Antibody substitutions against S-adenosylmethionine decarboxylase proenzyme

The target is S-adenosylmethionine decarboxylase proenzyme: MNTKTKRSIKWVIDTKNQFKHAGIHLIAEFWHGKIIENEKELKEILIKAVKKANCTPLKIVIHKFEPQGITGVVLLAESHIALHSWPEYSYVAIDIFTCGDRAVPEKALDYLRTVLNPKKVEIRKIDRGRA

The starting antibody Fv, with its heavy chain (HC) and light chain (LC) each numbered sequentially, is: VH: QVQLVQSGAEVKKPGSSVKVSCKASGGTLSNSFISWVRQAPGQGLEWMGGIWPRVGHANYAQKFQGRVTITADESTSTAYMELSSLRSEDTAVYYCARLLFGAEEDPDDNVWGQGTMVTVSS VL: QSVLTQPPSVSGAPGQRVTISCTGGNSYLNPNTYVHWYQQLPGAAPKLLIYGDDKRASGVPDRFSGSQSGTSASLAITGLQADDEADYYCQSDSLDEMLFFFGGGTQLTVL

Folding the sequences together gives this model.
């Protein structure tokens, strides 16, 4: 059954940079850290990340690959968090896209960095819907 | 300490509807999933559904799909459960509760309302 | 009918150990779900005892313990006391779909 989610998410206005955008997209490369292969553990980590970002998790999808590797995606009211683990390369790909003025995606990324403890990190921040 | 305070007992006729309220006191419902759980006399607990009050997104148990509507008003920290087409089997105590997800939440965030008795009789 | 099965009743003498089982089909209880346990005294709302399979809620003595294996979970109570006489419910969650499932309940009598 369809439920109505109220349209409470607003565009972000960045008056310091004199532009308007729909949201923030964080793209992170985590190298040589903890590798998650357990679905139950990944769900817990993702739920905590969502809470740190002050976001609302609507649905979580996890897929475990053969012989290894795991993908987790959380549908948020604010958009999404996705995590892809490639154990064969000691690599985790993360993207966090959030809309609205309440979301703090950086806190989710900080939490993931603490928990996964990568030795090398590359992060890019992209304003989405820049007008 | 957050408390969930529910509306008072109700007596209803078959075929009518009931709407029970659940208000957070001493805190807010902000970014919490609020569930509704019922218990018929002498019977067990039965999860009916729940809602994220901030965004108004509700999930329902299959058994109640189509008869129950769960809503919330974040500004008043109040959740609501409306059950329609009432039958005698719907006579129960209805609880609102903040149920925990997984293993890593604070156990003190598990909070139950006092319950609302709904009696369905002619 | 509950999708999680518990024995309707169990009993034990003071000081003894009892266990309460909770079983379900894979859709309701599997290695990727968490199980929680509640104590309900007459006329009261349920209170959380065990969460996340085996973690005790605040103030719960260590003689209460939980475990989960496969499609089965168990609550163990050692050193039974008269105050343990209550109804006990297991509950599983589905983080995927944000759904919850309760067991049918178990009445514990302390003789």
């Amino acid at each position: 059954m369809n439920t109505k989610t109220k349209r409470s998410i607003k565009w972000v206005i960045d008056t310091k940079n004199q532009f308007k955008h729909a949201g923030i997209h964080l793209i992170a490369e985590f190298w040589h850290g903890k590798i998650i292969e357990n679905e139950k553990e990944l769900k817990e980590i993702l739920i905590k990340a969502v809470k740190k970002a002050n976001c609302t998790p609507l649905k979580i999808v996890i897929h475990k690959f053969e012989p290894q590797g795991i993908t987790g995606v959380v549908l948020l009211a604010e958009s999404h968090i996705a995590l892809h683990s490639w154990p064969e390369y000691s690599y985790v790909a993360i993207d966090i896209f959030t809309c609205g003025d309440r979301a703090v995606p950086e806190k989710a990324l900080d939490y993931l960095r603490t928990v996964l403890n990568p030795k090398k990190v590359e992060i890019r921040k992209i304003d989405r819907g820049r007008a | 300490q957050v408390q969930l305070v529910q509306s008072g007992a109700e007596v209803k006729k078959p075929g009518s509807s009931v709407k029970v309220s659940c208000k957070a006191s001493g805190g807010t419902l902000s970014n919490s999933f609020i569930s509704w759980v019922r218990q018929a006399p002498g019977q067990g607990l039965e999860w009916m559904g729940g809602i994220w009050p901030r965004v108004g997104h509700a999930n329902y148990a299959q058994k109640f799909q189509g008869r129950v509507t769960i809503t919330a008003d974040e500004s008043t920290s109040t959740a609501y459960m409306e059950l329609s087409s009432l039958r005698s089997e719907d006579t129960a105590v209805y609880y609102c509760a903040r149920l925990l997800f997984g293993a890593e939440e604070d156990p003190d965030d598990n909070v139950w309302g006092q319950g609302t008795m709904v009696t369905v009789s002619s | 009918q509950s999708v999680l099965t518990q024995p309707p009743s169990v009993s034990g003498a003071p000081g003894q150990r009892v266990t309460i089982s909770c079983t379900g089909g894979n859709s309701y209880l599997n290695p990727n779900t968490y199980v929680h346990w509640y104590q309900q005294l007459p006329g009261a709302a349920p209170k959380l005892l065990i969460y996340g399979d085996d973690k005790r809620a605040s103030g719960v003595p260590d003689r209460f313990s939980g475990s989960q294996s496969g499609t089965s979970a168990s609550l163990a109570i050692t050193g039974l006391q008269a105050d343990d006489e209550a109804d006990y419910y297991c509950q599983s969650d589905s983080l995927d779909e944000m759904l919850f499932f309760f067991g049918g309940g178990t009445q514990l009598t302390v003789l």

All structures and binding outcomes here are computed predictions, with no affinity measurements behind them.

The first candidate changes LC Thr33 to Ile. The threonine, in CDR-L1, has a backbone hydrogen bond with target Lys40. Predicted binding is essentially unchanged, so the starting design remains the running best. Ile33 only grazes Lys40, but the backbone of LC Pro31 picks up a hydrogen bond to that lysine, which may compensate.

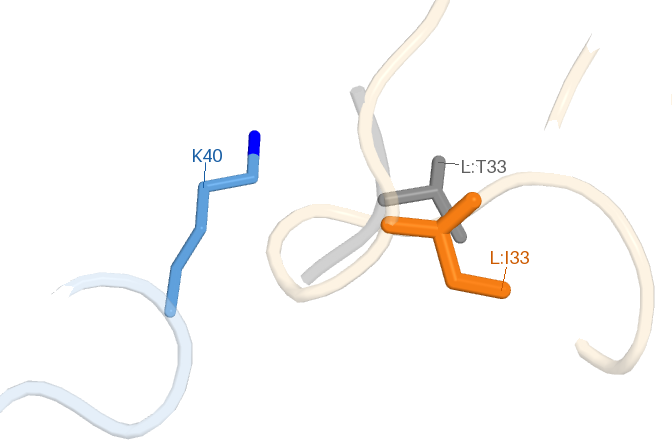
LC Thr33 to Ile beside target Lys40, with the old side chain in gray, the new one in orange and target residues in blue. The close-ups each come from a single predicted structure, whose polar contacts are dashed; some don't hold up in repeat predictions, and the text doesn't count them.

Next door, LC Asn32 to Ser shortens a side chain that lies against target Glu39 and hydrogen bonds to it. The substitution is predicted to be tolerated, without gain, and is not kept. Serine bonds to target Lys43 instead, apparently trading one polar partner on the helix for another of similar worth.

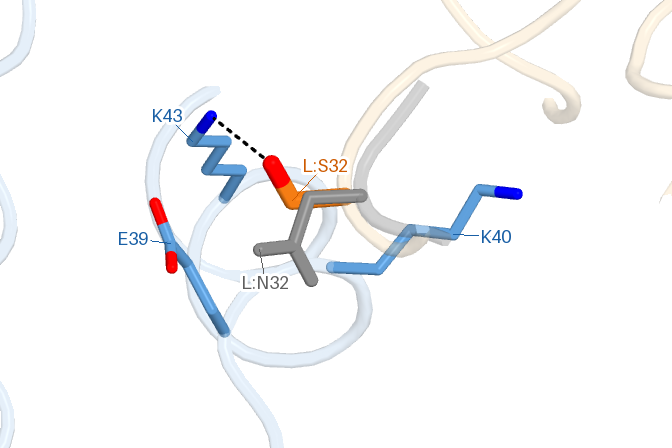
LC Asn32 to Ser, with target Glu39, Lys40 and Lys43.

The next candidate combines HC Val55 to Leu with LC Leu95 to Val. Val55, in CDR-H2, rests on target Thr5, Thr56 and Ala77 and has a backbone hydrogen bond with target Lys6, while Leu95, in CDR-L3, leans on target Lys43. The pair is predicted to destabilize the complex severely and is dropped. No reliable binding arrangement emerges, so there are no new contacts to interpret, and the damage cannot be assigned to either substitution.

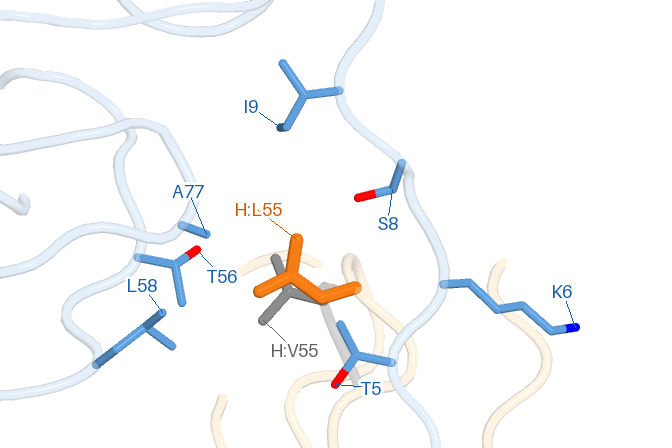
HC Val55 to Leu, with target residues including Thr5, Lys6, Thr56 and Ala77.

HC Trp52 to Phe alters a CDR-H2 residue that covers target Thr56 and Pro57 and hydrogen bonds to the proline's backbone. This candidate is predicted to bind worse than the running best. Phenylalanine retains only the Thr56 contact, probably because its ring is smaller and lacks the indole NH. A new hydrogen bond from HC Asn31 to target Asn54 does not make up the loss.

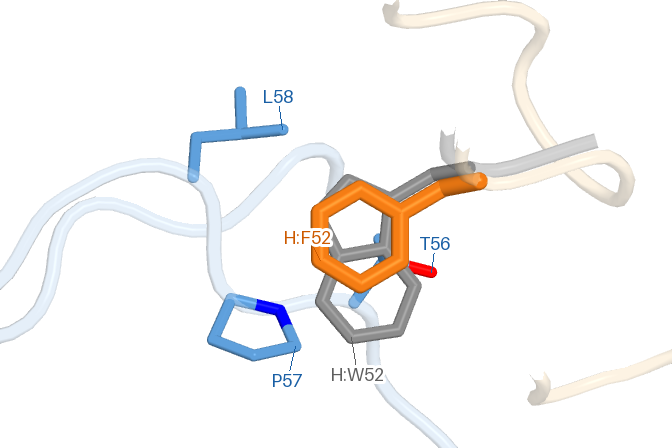
HC Trp52 to Phe, with target Thr56, Pro57 and Leu58.

Further along that loop comes HC Arg54 to Leu. The arginine hydrogen bonds to both the side chain and backbone of target Asn54, and sits against target Arg102 despite their shared charge. The substitution is expected to reduce affinity, and arginine stays. Leucine still touches Arg102 but cannot bond to Asn54, which suggests those hydrogen bonds are worth more than relief from repulsion.

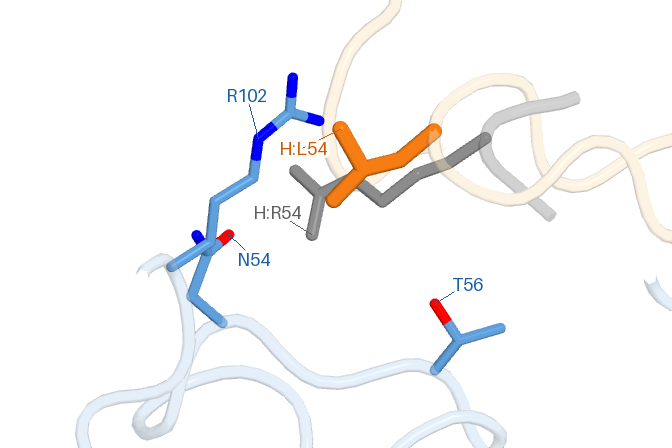
HC Arg54 to Leu, with target Asn54, Thr56 and Arg102.

Another candidate pairs HC Glu104 to Ser with LC Met98 to Phe. Glu104, in CDR-H3, forms a salt bridge with target Lys48 but also presses against the like-charged target Glu44, to which its backbone bonds. Met98, in CDR-L3, contacts target Pro57 and Ile60. Together the substitutions are predicted to stabilize the complex, and this becomes the running best.

Ser104 gives up the salt bridge, keeps the backbone bond and adds a side-chain hydrogen bond to Glu44. Phe98 extends the methionine's contacts to target Leu58, and the LC Pro31 backbone bonds to target Lys40. Replacing repulsion with a hydrogen bond could help, as could broader hydrophobic packing, but their contributions cannot be separated.

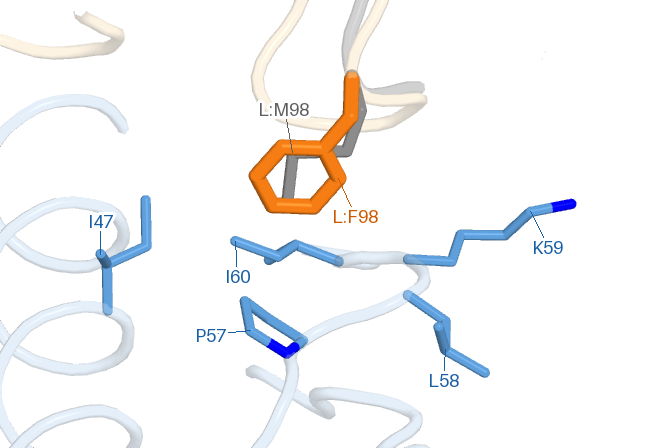
LC Met98 to Phe, with target Ile47, Pro57, Leu58, Lys59 and Ile60.

On this new background, HC Asn31 to Gly is tried with LC Asp96 to Ser. Asn31, in CDR-H1, only brushes target Asn54, Cys55 and Thr56. Asp96, in CDR-L3, has a salt bridge to target Lys43 and a backbone hydrogen bond with target Ile60. The pair is predicted to be tolerated but no better, and is not carried forward.

Gly31 makes no lasting contact, and Ser96 keeps only the backbone bond. Meanwhile the LC Asn32 backbone bonds to Lys43, and LC Leu95 gains packing and a backbone bond with Ile60 as LC Phe98 loses touch with it. This rearrangement may offset the missing salt bridge.

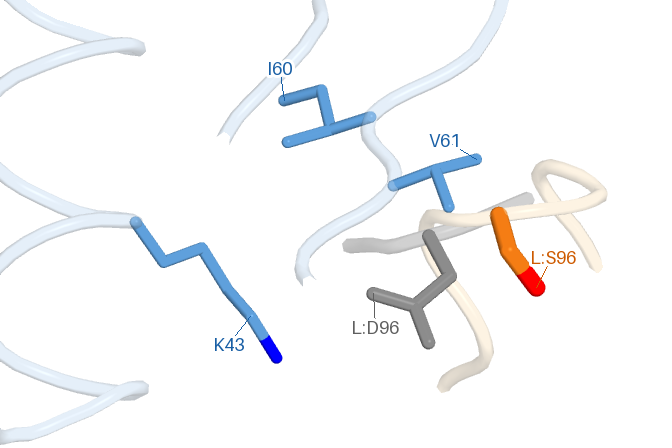
LC Asp96 to Ser, with target Lys43, Ile60 and Val61.

HC Asn31 to Gly is then made alone, removing the same glancing contacts with target Asn54, Cys55 and Thr56. Expected affinity hardly moves, and the running best stands. Glycine again has no steady partner, so the asparagine seems to contribute little here. By comparison, the serine in the previous candidate also looks neutral.

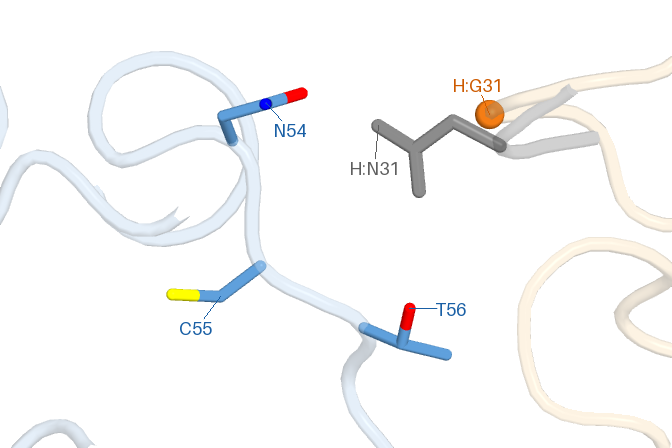
HC Asn31 to Gly, with target Asn54, Cys55 and Thr56.

In CDR-L2, LC Asp53 to Tyr replaces the salt-bridge partner of target Lys40. The change is predicted to be damaging and is set aside. Tyrosine lies against the lysine, but a neutral ring is apparently a poor exchange for a complementary charge.

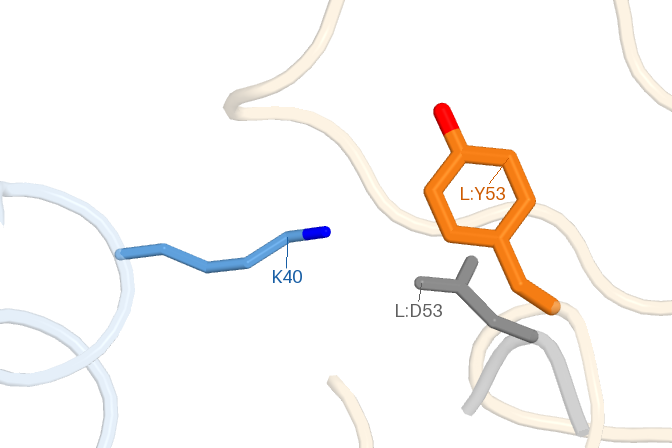
LC Asp53 to Tyr, with target Lys40.

HC Phe101 to Lys comes together with LC Asp96 to Glu. Phe101, in CDR-H3, sits on target Ile47 and Lys51, and Asp96 holds target Lys43 by its salt bridge and Ile60 through the backbone. The combination is predicted to bind worse and is not kept. Lys101 scarcely reaches Ile47, Glu96 only skims target Lys59 and Ile60, and HC Arg98 now lies near the like-charged Lys51. Lost packing and added positive charge are plausible causes, though this candidate alone cannot apportion the effect.

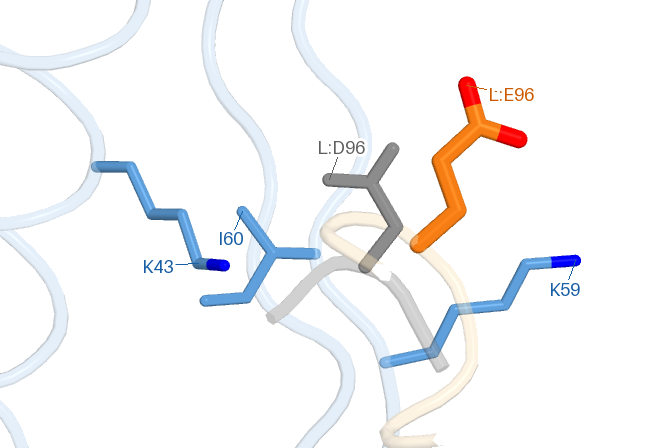
LC Asp96 to Glu, with target Lys43, Lys59 and Ile60.

HC Arg54 to Ile revisits the residue that hydrogen bonds to target Asn54 and lies alongside target Arg102. A loss of affinity is expected, so the running best is unchanged. Like leucine, isoleucine keeps just the Arg102 contact, reinforcing the inference that this position needs a hydrogen-bond donor.

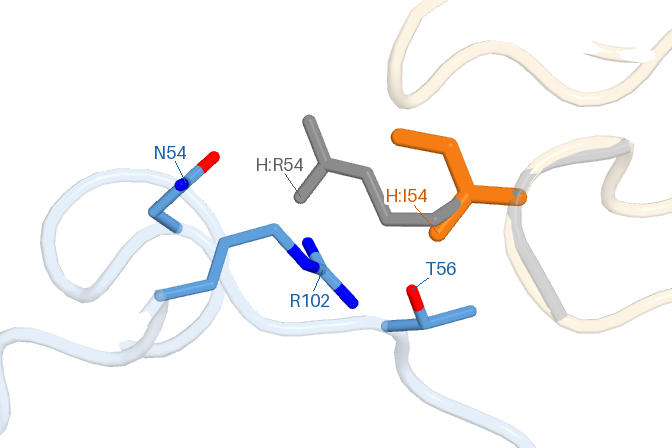
HC Arg54 to Ile, with target Asn54, Thr56 and Arg102.

HC Val55 to Pro changes a residue that, in the running best, nestles against target Thr56 and Ala77. Proline is predicted to destabilize the complex and is dropped. It retains both contacts, and hydrogen bonds even appear between HC Asn31 and target Asn54 and between the HC Arg54 backbone and Thr56. The contacts do not explain the loss, although the ring's constraint on the loop might.

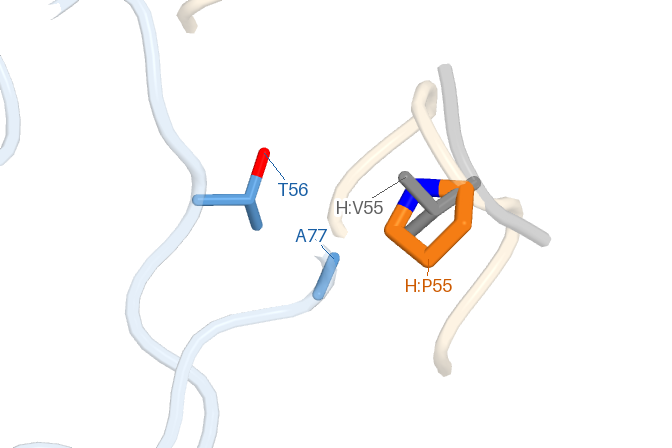
HC Val55 to Pro, with target Thr56 and Ala77.

The next candidate makes HC Asn31 to Gln and HC Trp52 to Ser. Asn31 lightly touches target residues 54 to 56, whereas Trp52 covers target Thr56 and Pro57 and bonds to the latter's backbone. The pair is predicted to bind far worse and is discarded. Gln31 gains a hydrogen bond to target Asn54 and LC Phe98 reaches target Lys59, but Ser52 makes only a faint contact with Thr56. Given the earlier phenylalanine result, losing the indole is the likelier cause, though it is not isolated here.

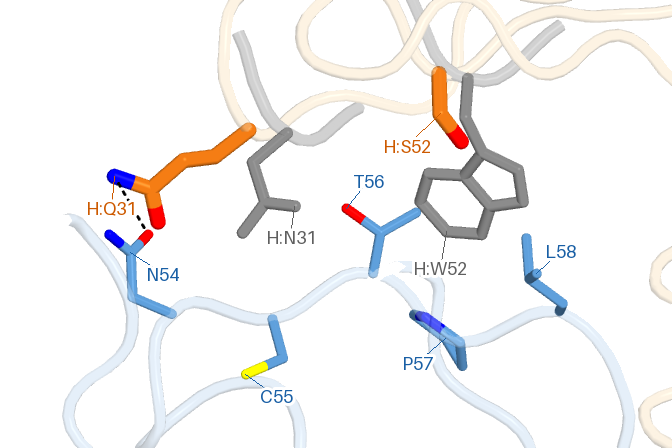
HC Asn31 to Gln and HC Trp52 to Ser, with target Asn54, Cys55, Thr56, Pro57 and Leu58.

HC Trp52 to Phe is now tried on the current running best, where the tryptophan has those same contacts with target Thr56 and Pro57. It is expected to reduce affinity here too, and tryptophan stays. This time phenylalanine packs against both residues, which points to the missing hydrogen bond with the Pro57 backbone as the common deficit.

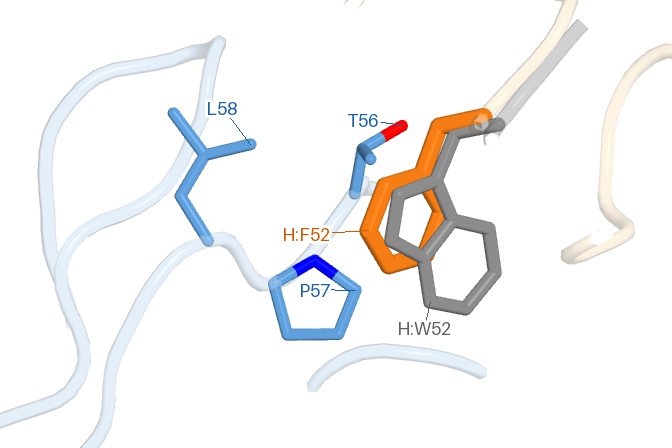
HC Trp52 to Phe, with target Thr56, Pro57 and Leu58.

HC Val55 to Ile adds a methyl group to the side chain resting on target Thr56 and Ala77. The substitution is predicted to be damaging and is not adopted. Isoleucine touches the same residues, so the contacts give no clear reason. Taken with the proline result, it suggests a site sensitive to exact shape.

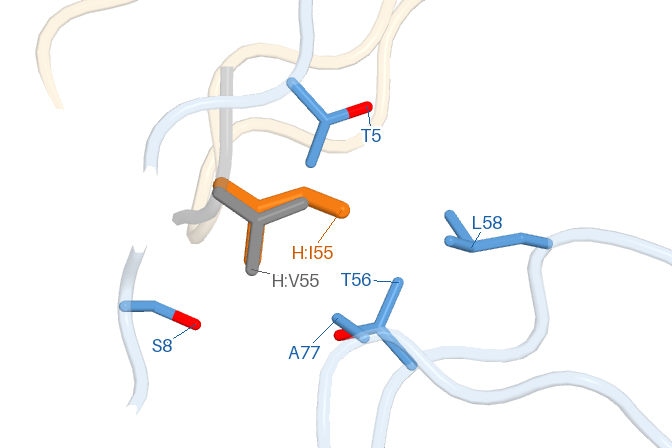
HC Val55 to Ile, with target residues including Thr56, Leu58 and Ala77.

LC Asp96 to Glu, made alone, lengthens the residue that forms a salt bridge with target Lys43 and a backbone bond with target Ile60. It is expected to enhance affinity and becomes the running best. Glu96 gives up both interactions and lies against target Val61, while LC Leu95 takes over at Ile60, LC Phe98 leaves that residue, and the LC Asn32 backbone bonds to Lys43.

The same shifts accompanied serine at this position without benefit, so the longer side chain's reach to Val61 may be what matters. The result also implicates HC Phe101 to Lys in the predicted loss when the two were combined.

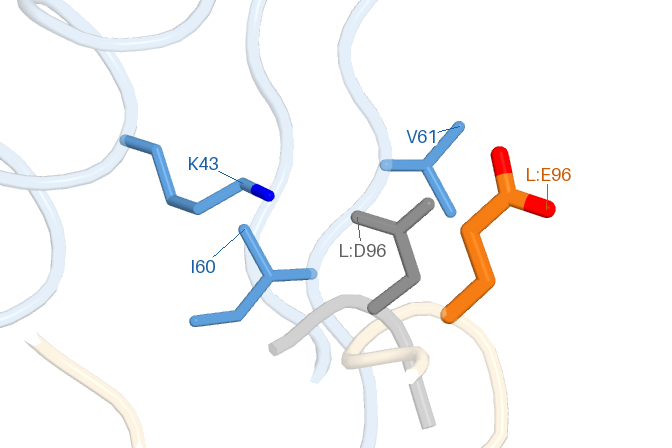
LC Asp96 to Glu, with target Lys43, Ile60 and Val61.

The best design overall carries HC Glu104 to Ser, LC Met98 to Phe and LC Asp96 to Glu, and is predicted to bind far better than the start. Its confidently modelled interface also includes a salt bridge from LC Glu97 to target Lys59. Its sequence is: VH: QVQLVQSGAEVKKPGSSVKVSCKASGGTLSNSFISWVRQAPGQGLEWMGGIWPRVGHANYAQKFQGRVTITADESTSTAYMELSSLRSEDTAVYYCARLLFGASEDPDDNVWGQGTMVTVSS VL: QSVLTQPPSVSGAPGQRVTISCTGGNSYLNPNTYVHWYQQLPGAAPKLLIYGDDKRASGVPDRFSGSQSGTSASLAITGLQADDEADYYCQSDSLEEFLFFFGGGTQLTVL

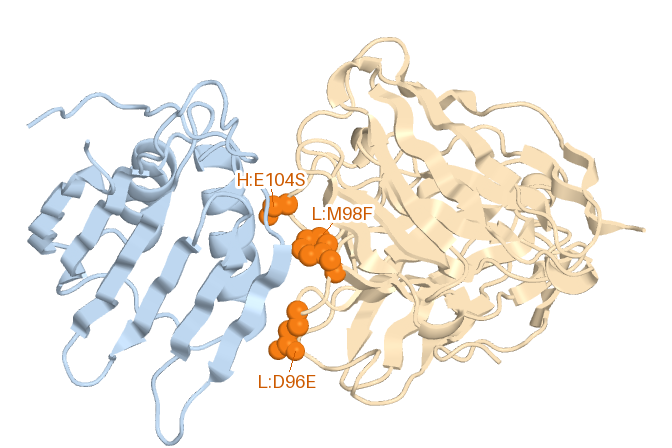
The final complex, with the target in pale blue, the binder in pale orange and the side chains that differ from the start as orange spheres.

Against the target loop from Asn54 to Pro57, the predictions favor tryptophan at HC 52 for packing and hydrogen bonding, arginine at HC 54 to bond with Asn54, and valine at HC 55 beside Ala77. Along the target helix, they favor an acid at LC 53 for Lys40 and an aromatic residue at HC 101 over Ile47. Along the target strand from Leu58 to Val61, they favor glutamate at LC 96, with LC Leu95 engaging Ile60. Serine at HC 104, facing target Glu44, and phenylalanine at LC 98, on target Pro57 and Leu58, are favored as a pair. HC 31, LC 32 and LC 33 accept the changes tried, without predicted gain. The changes to avoid are shrinking HC Trp52, making HC 54 aliphatic, reshaping HC Val55, trading the charge at LC 53 for a ring and, probably, putting a positive charge at HC 101 near target Lys51.